# Designing a nanobody against a PilZ domain-containing protein

An arginine sits in a loop at one edge of this binding site, offering a positive charge beside a helical surface of small and greasy side chains. The target is a PilZ domain-containing protein from Myxococcota, possibly just one domain of it. All structures and binding effects here are computed, not measured in a laboratory.

Target sequence: MTLGAITIAQGGQGEALAFAGEVLHVVIERAYAPGAPLSITLAREAGALSLSGKTIGSKRREDGRFDVRVRLVSLRREDRATLEALAAVRG

Starting nanobody: QVQLVESGGGLVQPRGSLRLSCAASGFTFPIALWSWYRQAPGKEREMVSTIIVATGSTNYSDSVKGRFTISRDNAKNTVYLHMNSLKPEDTAVYYCNALTRFSEPWGQGTQVTVSS

Structure prediction before any mutation:
């Protein structure tokens, strides 16, 4: 079960799979170079979550999509709490 | 389906106190996060406070920090918002929200009015 659907302002869409240690793991239709800045919108029933981060790395999957790890930056305490709770029940 | 019911709102004078309650009922999956939001007339709904059920970790918006306290009673599937030093600016409908595995239900809201 995923944490929710995401869109990337820099391009692409997909799903958030996991969150731990300020790192968000997503699966999206394109890769990004290490260090690339990303602006991510995570869809939620209670309201979208807007996140910023930098790509740690991208790995191509067998299905053609990419596992992308993103180190979140300037993460607000309330947004961290939300991500931790989502990871606990949906991850 | 989880259903949330808020209570405890009302009319109060400045510097007064209120305790809001939100109880979950129905089919209950584990709640991971309780949240209180509020919406004042002509304004967007804003987060007030959150509590992570597993750890008890809390967060508050800057506008209520030091005046409001969130707490929960896991045995009763209930979250509370203890509101002290109330100001006219706290006048709003207060909503609780619960994050579960399958949904993020909202309560119907309870009105808090602080006289000016």
């Amino acid at each position: 079960m995923t944490l929710g659907a995401i869109t990337i302002a820099q391009g692409g869409q997909g799903e958030a799979l996991a969150f731990a240690g300020e790192v968000l793991h997503v699966v999206i239709e394109r890769a990004y170079a290490p260090g690339a800045p990303l602006s991510i919108t995570l869809a939620r029933e209670a309201g979208a979550l807007s996140l910023s981060g930098k790509t740690i790395g991208s790995k191509r999957r067998e299905d053609g999509r990419f596992d992308v790890r993103v180190r979140l930056v300037s993460l607000r305490r309330e947004d961290r709490a939300t991500l931790e709770a989502l990871a606990a029940v949906r991850g | 389906q989880v259903q949330l019911v808020e209570s405890g709102g009302g009319l109060v004078q400045p510097r007064g106190s209120l305790r809001l309650s939100c109880a979950a009922s129905g089919f209950t999956f584990p709640i991971a996060l309780w949240s209180w939001y509020r919406q004042a007339p002509g304004k967007e709904r804003e987060m007030v406070s959150t509590i992570i059920v597993a750890t008890g970790s809390t967060n508050y918006s800057d506008s209520v920090k030091g005046r409001f306290t969130i707490s929960r009673d896991n045995a009763k599937n209930t979250v509370y918002l203890h509101m002290n030093s109330l100001k006219p600016e706290d006048t709003a409908v207060y909503y609780c929200n619960a994050l579960t595995r399958f949904s993020e239900p909202w309560g119907q809201g309870t009105q808090v009015t602080v006289s000016s």

Numbering is sequential along each chain, not by an antibody scheme. Every edit is to the nanobody, and each trial builds on and is compared with the reference, the best design up to that point.

## Trial 1

What does Phe102Leu do in CDR3?

Result: Predicted affinity is about the same. Leucine rests against target Met1 as phenylalanine does, so an aromatic ring seems unnecessary.

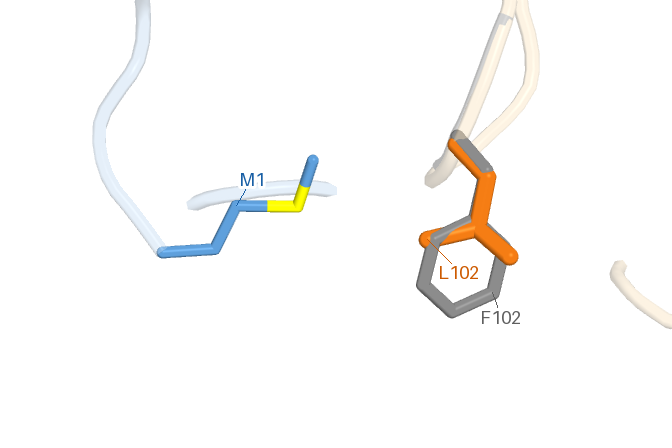
Phe102Leu beside Met1, with the old side chain gray, the new one orange and target residues blue. Throughout, dashed lines are the polar contacts of just the one model drawn; only those that persist from model to model count as bonds in the text.

## Trial 2

What if CDR3 takes Leu99Ile and Thr100Ile together?

Result: Computed binding holds level. Ile99 still covers target Ala85 and Leu86, and Ile100 keeps the backbone hydrogen bond to target Arg90, a bond that needs no particular side chain.

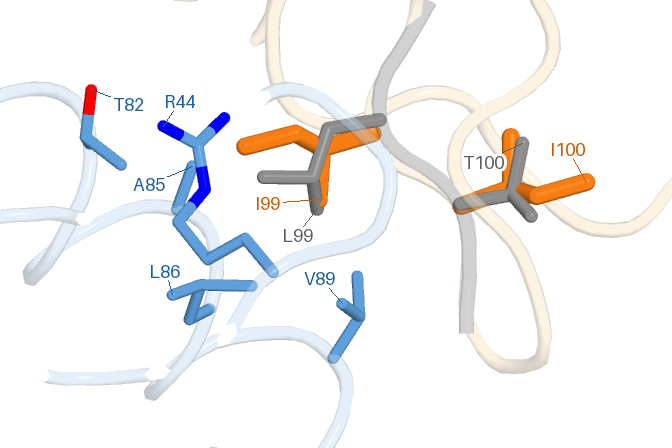
Leu99Ile and Thr100Ile with target Arg44, Thr82, Ala85, Leu86 and Val89.

## Trial 3

How does Phe102Tyr fare?

Result: The modelled interface is essentially unchanged. Tyrosine also leans on target Met1, and its hydroxyl adds no evident contact. The starting design remains the reference.

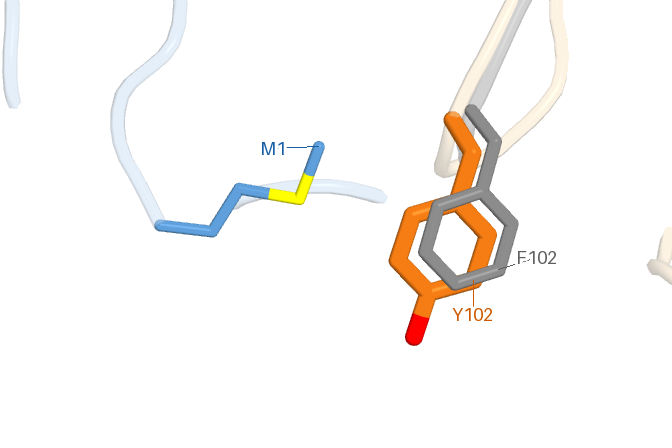
Phe102Tyr beside target Met1.

## Trial 4

What follows from pairing Arg101Glu with Phe102Asn?

Result: Predicted affinity is lower. Arg101 lies against target Met1 and Val89 and hydrogen-bonds to the Val89 backbone; glutamate keeps only the backbone bond to target Arg90. Asn102 merely grazes Met1 and Arg90. Lost nonpolar contact is a plausible cause, but the edits cannot be separated.

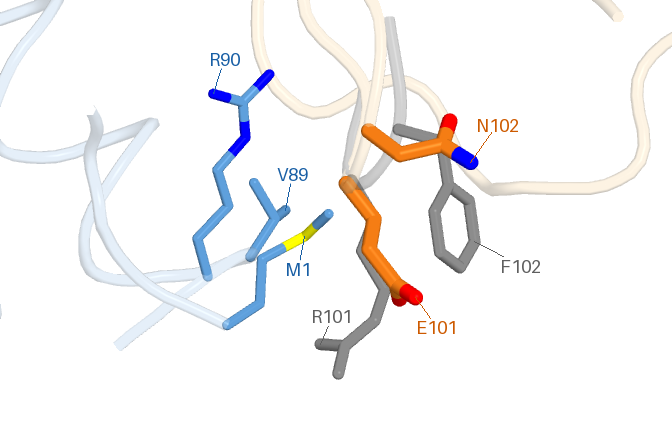
Arg101Glu and Phe102Asn with target Met1, Val89 and Arg90.

## Trial 5

Further along CDR3, what does Glu104Thr do?

Result: Computed binding goes down sharply. Glu104 forms a salt bridge with target Arg44 and hydrogen-bonds to the backbone of target Glu45. The variant cannot be placed reliably on the target, suggesting that short, neutral threonine cannot replace this anchor.

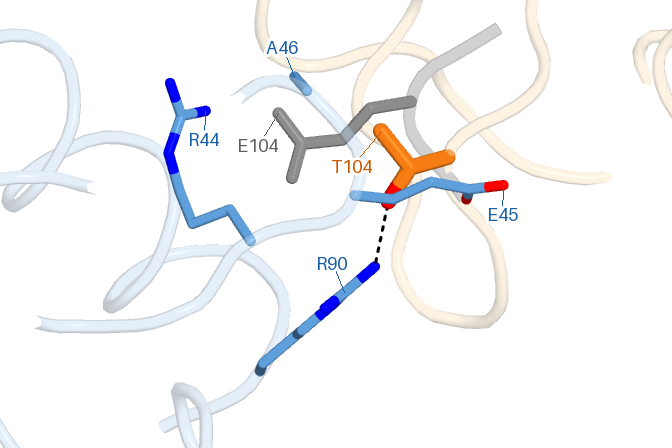
Glu104Thr with target Arg44, Glu45, Ala46 and Arg90.

## Trial 6

What happens when Thr100Ser removes a methyl group?

Result: The modelled interface improves, and this design becomes the reference. Ser100 loses the backbone bond to target Arg90, and binder Ala32 and Asn59 also give up contacts. However, binder Leu33 gains target Ala81 and Thr82, and binder Trp106 hydrogen-bonds to the backbone of target Ala46. An unbranched side chain may let the nanobody settle differently.

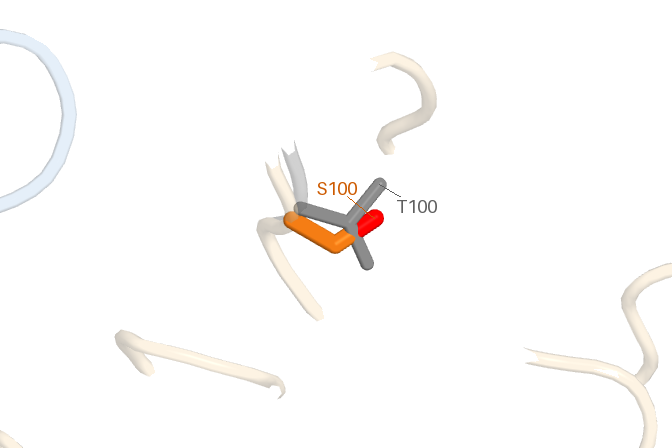
Thr100Ser, with no target residue close enough to be drawn.

## Trial 7

What comes of shortening the acid with Glu104Asp?

Result: Predicted affinity is higher, so Asp104 joins Ser100 in the reference. Aspartate gives up the salt bridge that glutamate makes with target Arg90 in this background, but keeps the one with Arg44 and adds a hydrogen bond to the Ala46 backbone. Binder Asn97 now bonds to Arg44, and binder Tyr60, through its backbone, to target Arg77. The shorter acid may fit the target loop more snugly.

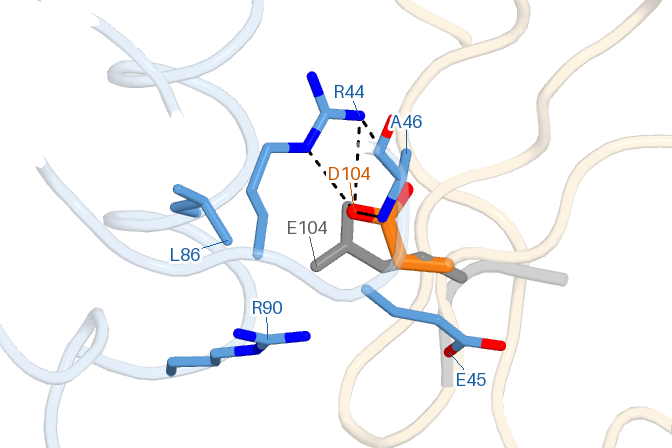
Glu104Asp with target Arg44, Glu45, Ala46, Leu86 and Arg90.

## Trial 8

How do Arg101Gln and Pro105Asn act together in CDR3?

Result: This variant is expected to be a much weaker binder. Gln101 preserves the hydrogen bonds to target Val89 and Arg90 but leaves Met1. Asn105 loses proline's faint contact with target Glu45, and binder Leu99 slips off target Ala85. Either edit could be responsible.

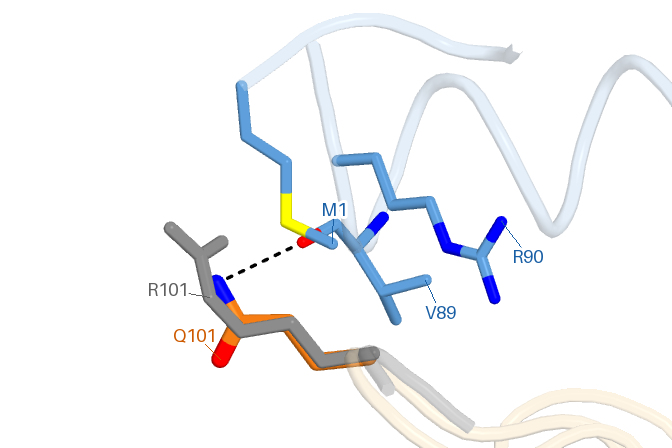
Arg101Gln with target Met1, Val89 and Arg90.

## Trial 9

What about Asn97Leu, at the base of CDR3?

Result: The edit is predicted to weaken binding. Leucine meets target Ala46 but cannot make asparagine's hydrogen bond to target Arg44. Binder Asp104 gains a salt bridge with target Arg90, yet loses its Ala46 bond and sits near the like charge of target Glu45. A polar residue seems to suit this spot better.

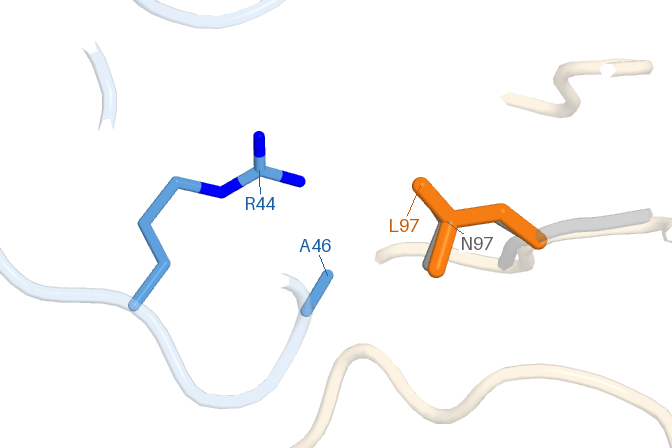
Asn97Leu with target Arg44 and Ala46.

## Trial 10

What does Asp104Gly do?

Result: The modelled interface deteriorates severely, and no dependable binding arrangement emerges. Glycine has no side chain to pair with target Arg44. As with threonine, the missing negative charge is the likely cause.

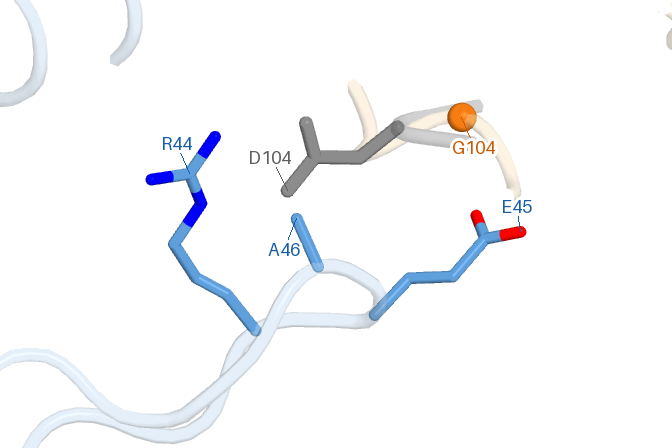
Asp104Gly laid onto the reference's pose, with target Arg44, Glu45 and Ala46.

## Trial 11

What does Pro105Asn do alone?

Result: Predicted affinity is far lower, so this edit could by itself account for trial 8. Proline only brushes target Glu45, yet replacing it costs the Asn97 bond to target Arg44 and the Leu33 contact with target Ala81. Its rigid ring probably shapes CDR3 beside Asp104.

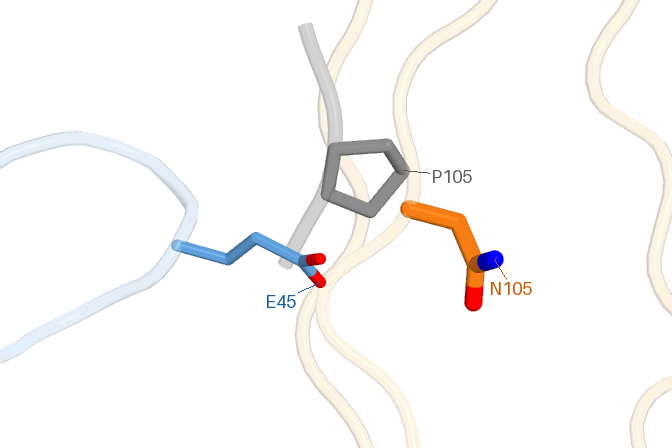
Pro105Asn beside target Glu45.

## Trial 12

What happens with Arg101Pro?

Result: Computed binding goes down steeply. Proline still touches target Met1 and Val89 and keeps the backbone bond to Arg90, but loses the hydrogen bond to the Val89 backbone. It cannot donate such a bond, and its ring may also strain the loop.

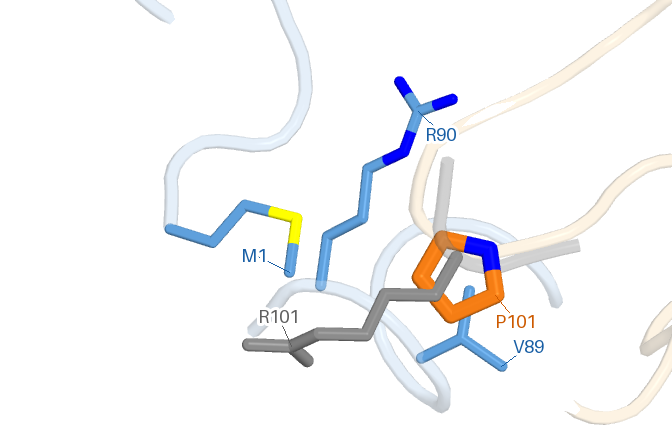
Arg101Pro with target Met1, Val89 and Arg90.

## Trial 13

Over in CDR2, how does Asn59Lys fare?

Result: The edit is predicted to weaken binding greatly. Both side chains lie against target Arg77, but lysine brings a positive charge, and binder Lys65 also ends up near that arginine. Repulsion is a reasonable inference. Binder Leu33 loses target Ala81 as well.

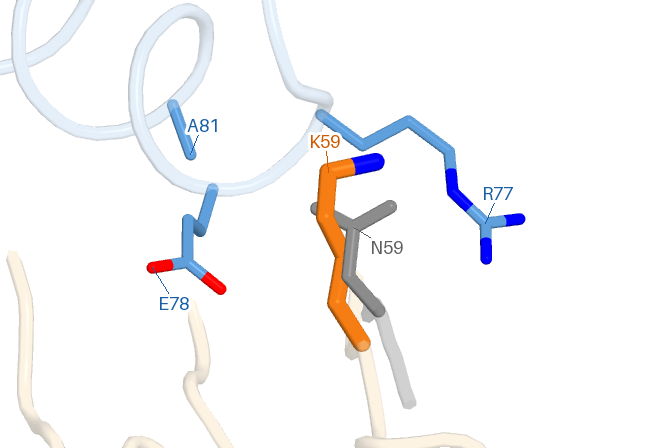
Asn59Lys with target Arg77, Glu78 and Ala81.

## Trial 14

What if Phe29Glu in CDR1 accompanies Ile52Asn in CDR2?

Result: The design is expected to be a stronger binder and becomes the reference. Position 29 has no lasting target contact before or after, and Asn52 gives up isoleucine's contact with target Ala81. The contacts do not explain the gain, and neither edit can be credited alone.

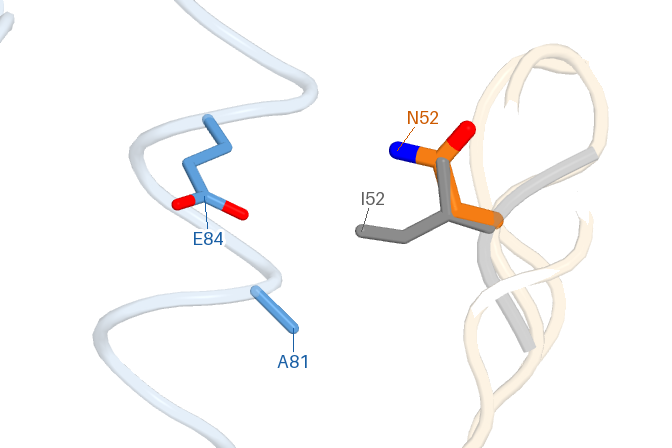
Ile52Asn with target Ala81 and Glu84.

## Trial 15

What does Leu33Val do in CDR1?

Result: The modelled interface deteriorates badly. Leucine spans target Ala81 and Ala85, whereas valine reaches only Ala85. Binder Arg101 also stops resting on target Met1 and Val89, and Asn97 loses its bond to Arg44. Alanines offer little bulk, so the binder probably has to supply the reach.

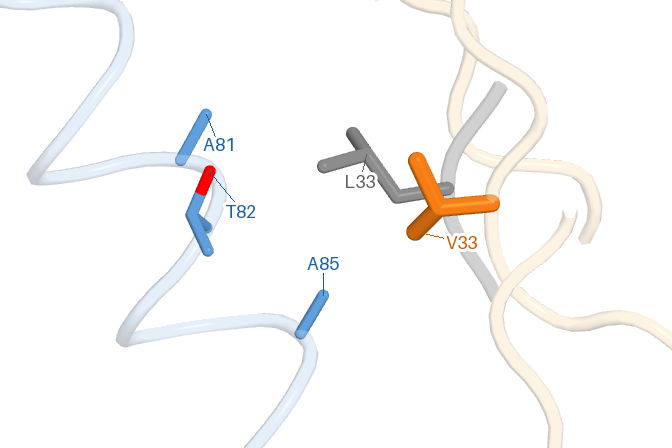
Leu33Val with target Ala81, Thr82 and Ala85.

## Trial 16

What follows from combining Leu33Pro and Asp104Thr?

Result: Predicted affinity is much lower, with no trustworthy placement on the target. The edits remove both the leucine over target Ala81 and Ala85 and the acid facing target Arg44. Earlier trials implicate both positions, so their shares are unknown.

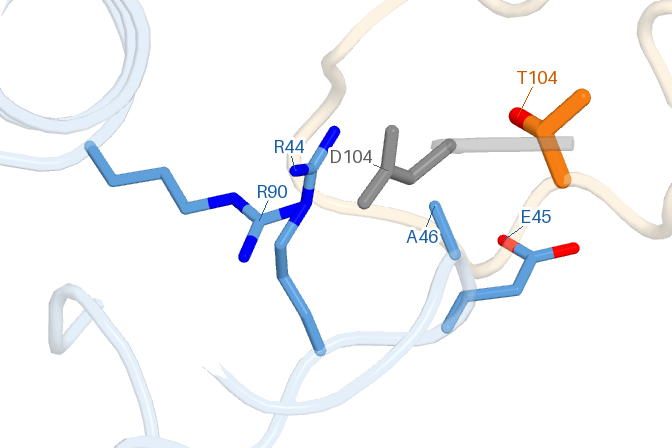
Asp104Thr laid onto the reference's pose, with target Arg44, Glu45, Ala46 and Arg90.

## The final design

The best design overall comes from trial 14 and carries Phe29Glu, Ile52Asn, Thr100Ser and Glu104Asp. It is predicted to bind far more strongly than the start, through a confidently modelled interface.

Final sequence: QVQLVESGGGLVQPRGSLRLSCAASGFTEPIALWSWYRQAPGKEREMVSTINVATGSTNYSDSVKGRFTISRDNAKNTVYLHMNSLKPEDTAVYYCNALSRFSDPWGQGTQVTVSS

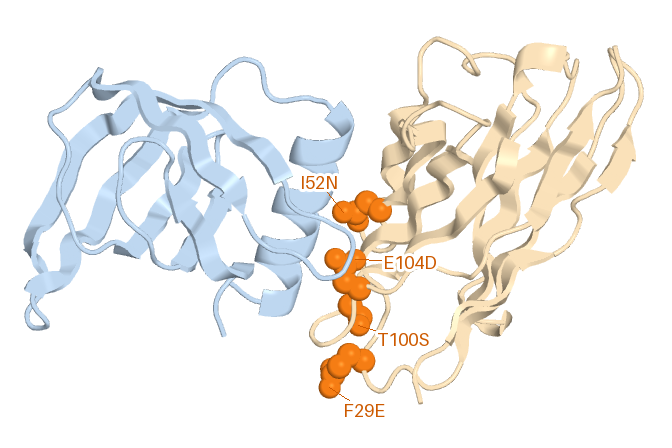
The final complex, with the target pale blue, the binder pale orange and side chains that differ from the start as orange spheres.

## What this target wants

At the target's Arg44 loop, the predictions favor an acid at binder position 104, preferably aspartate, supported by Asn97 and Pro105, with Trp106 against target Ala46.

Along the helical surface, they favor Leu33 across target Ala81 and Ala85, and leucine or isoleucine at binder position 99 over Ala85 and Leu86. Small serine suits position 100. Arg101 supplies both length and hydrogen bonding near target Met1 and Val89, while phenylalanine, leucine and tyrosine serve about equally at 102. Around target Arg77, the final model places neutral Asn59, the Tyr60 backbone and a salt bridge from Asp62.

The predictions argue against removing the charge at binder position 104, shortening Leu33, or introducing leucine at 97, proline at 101, asparagine at 105 or lysine at 59.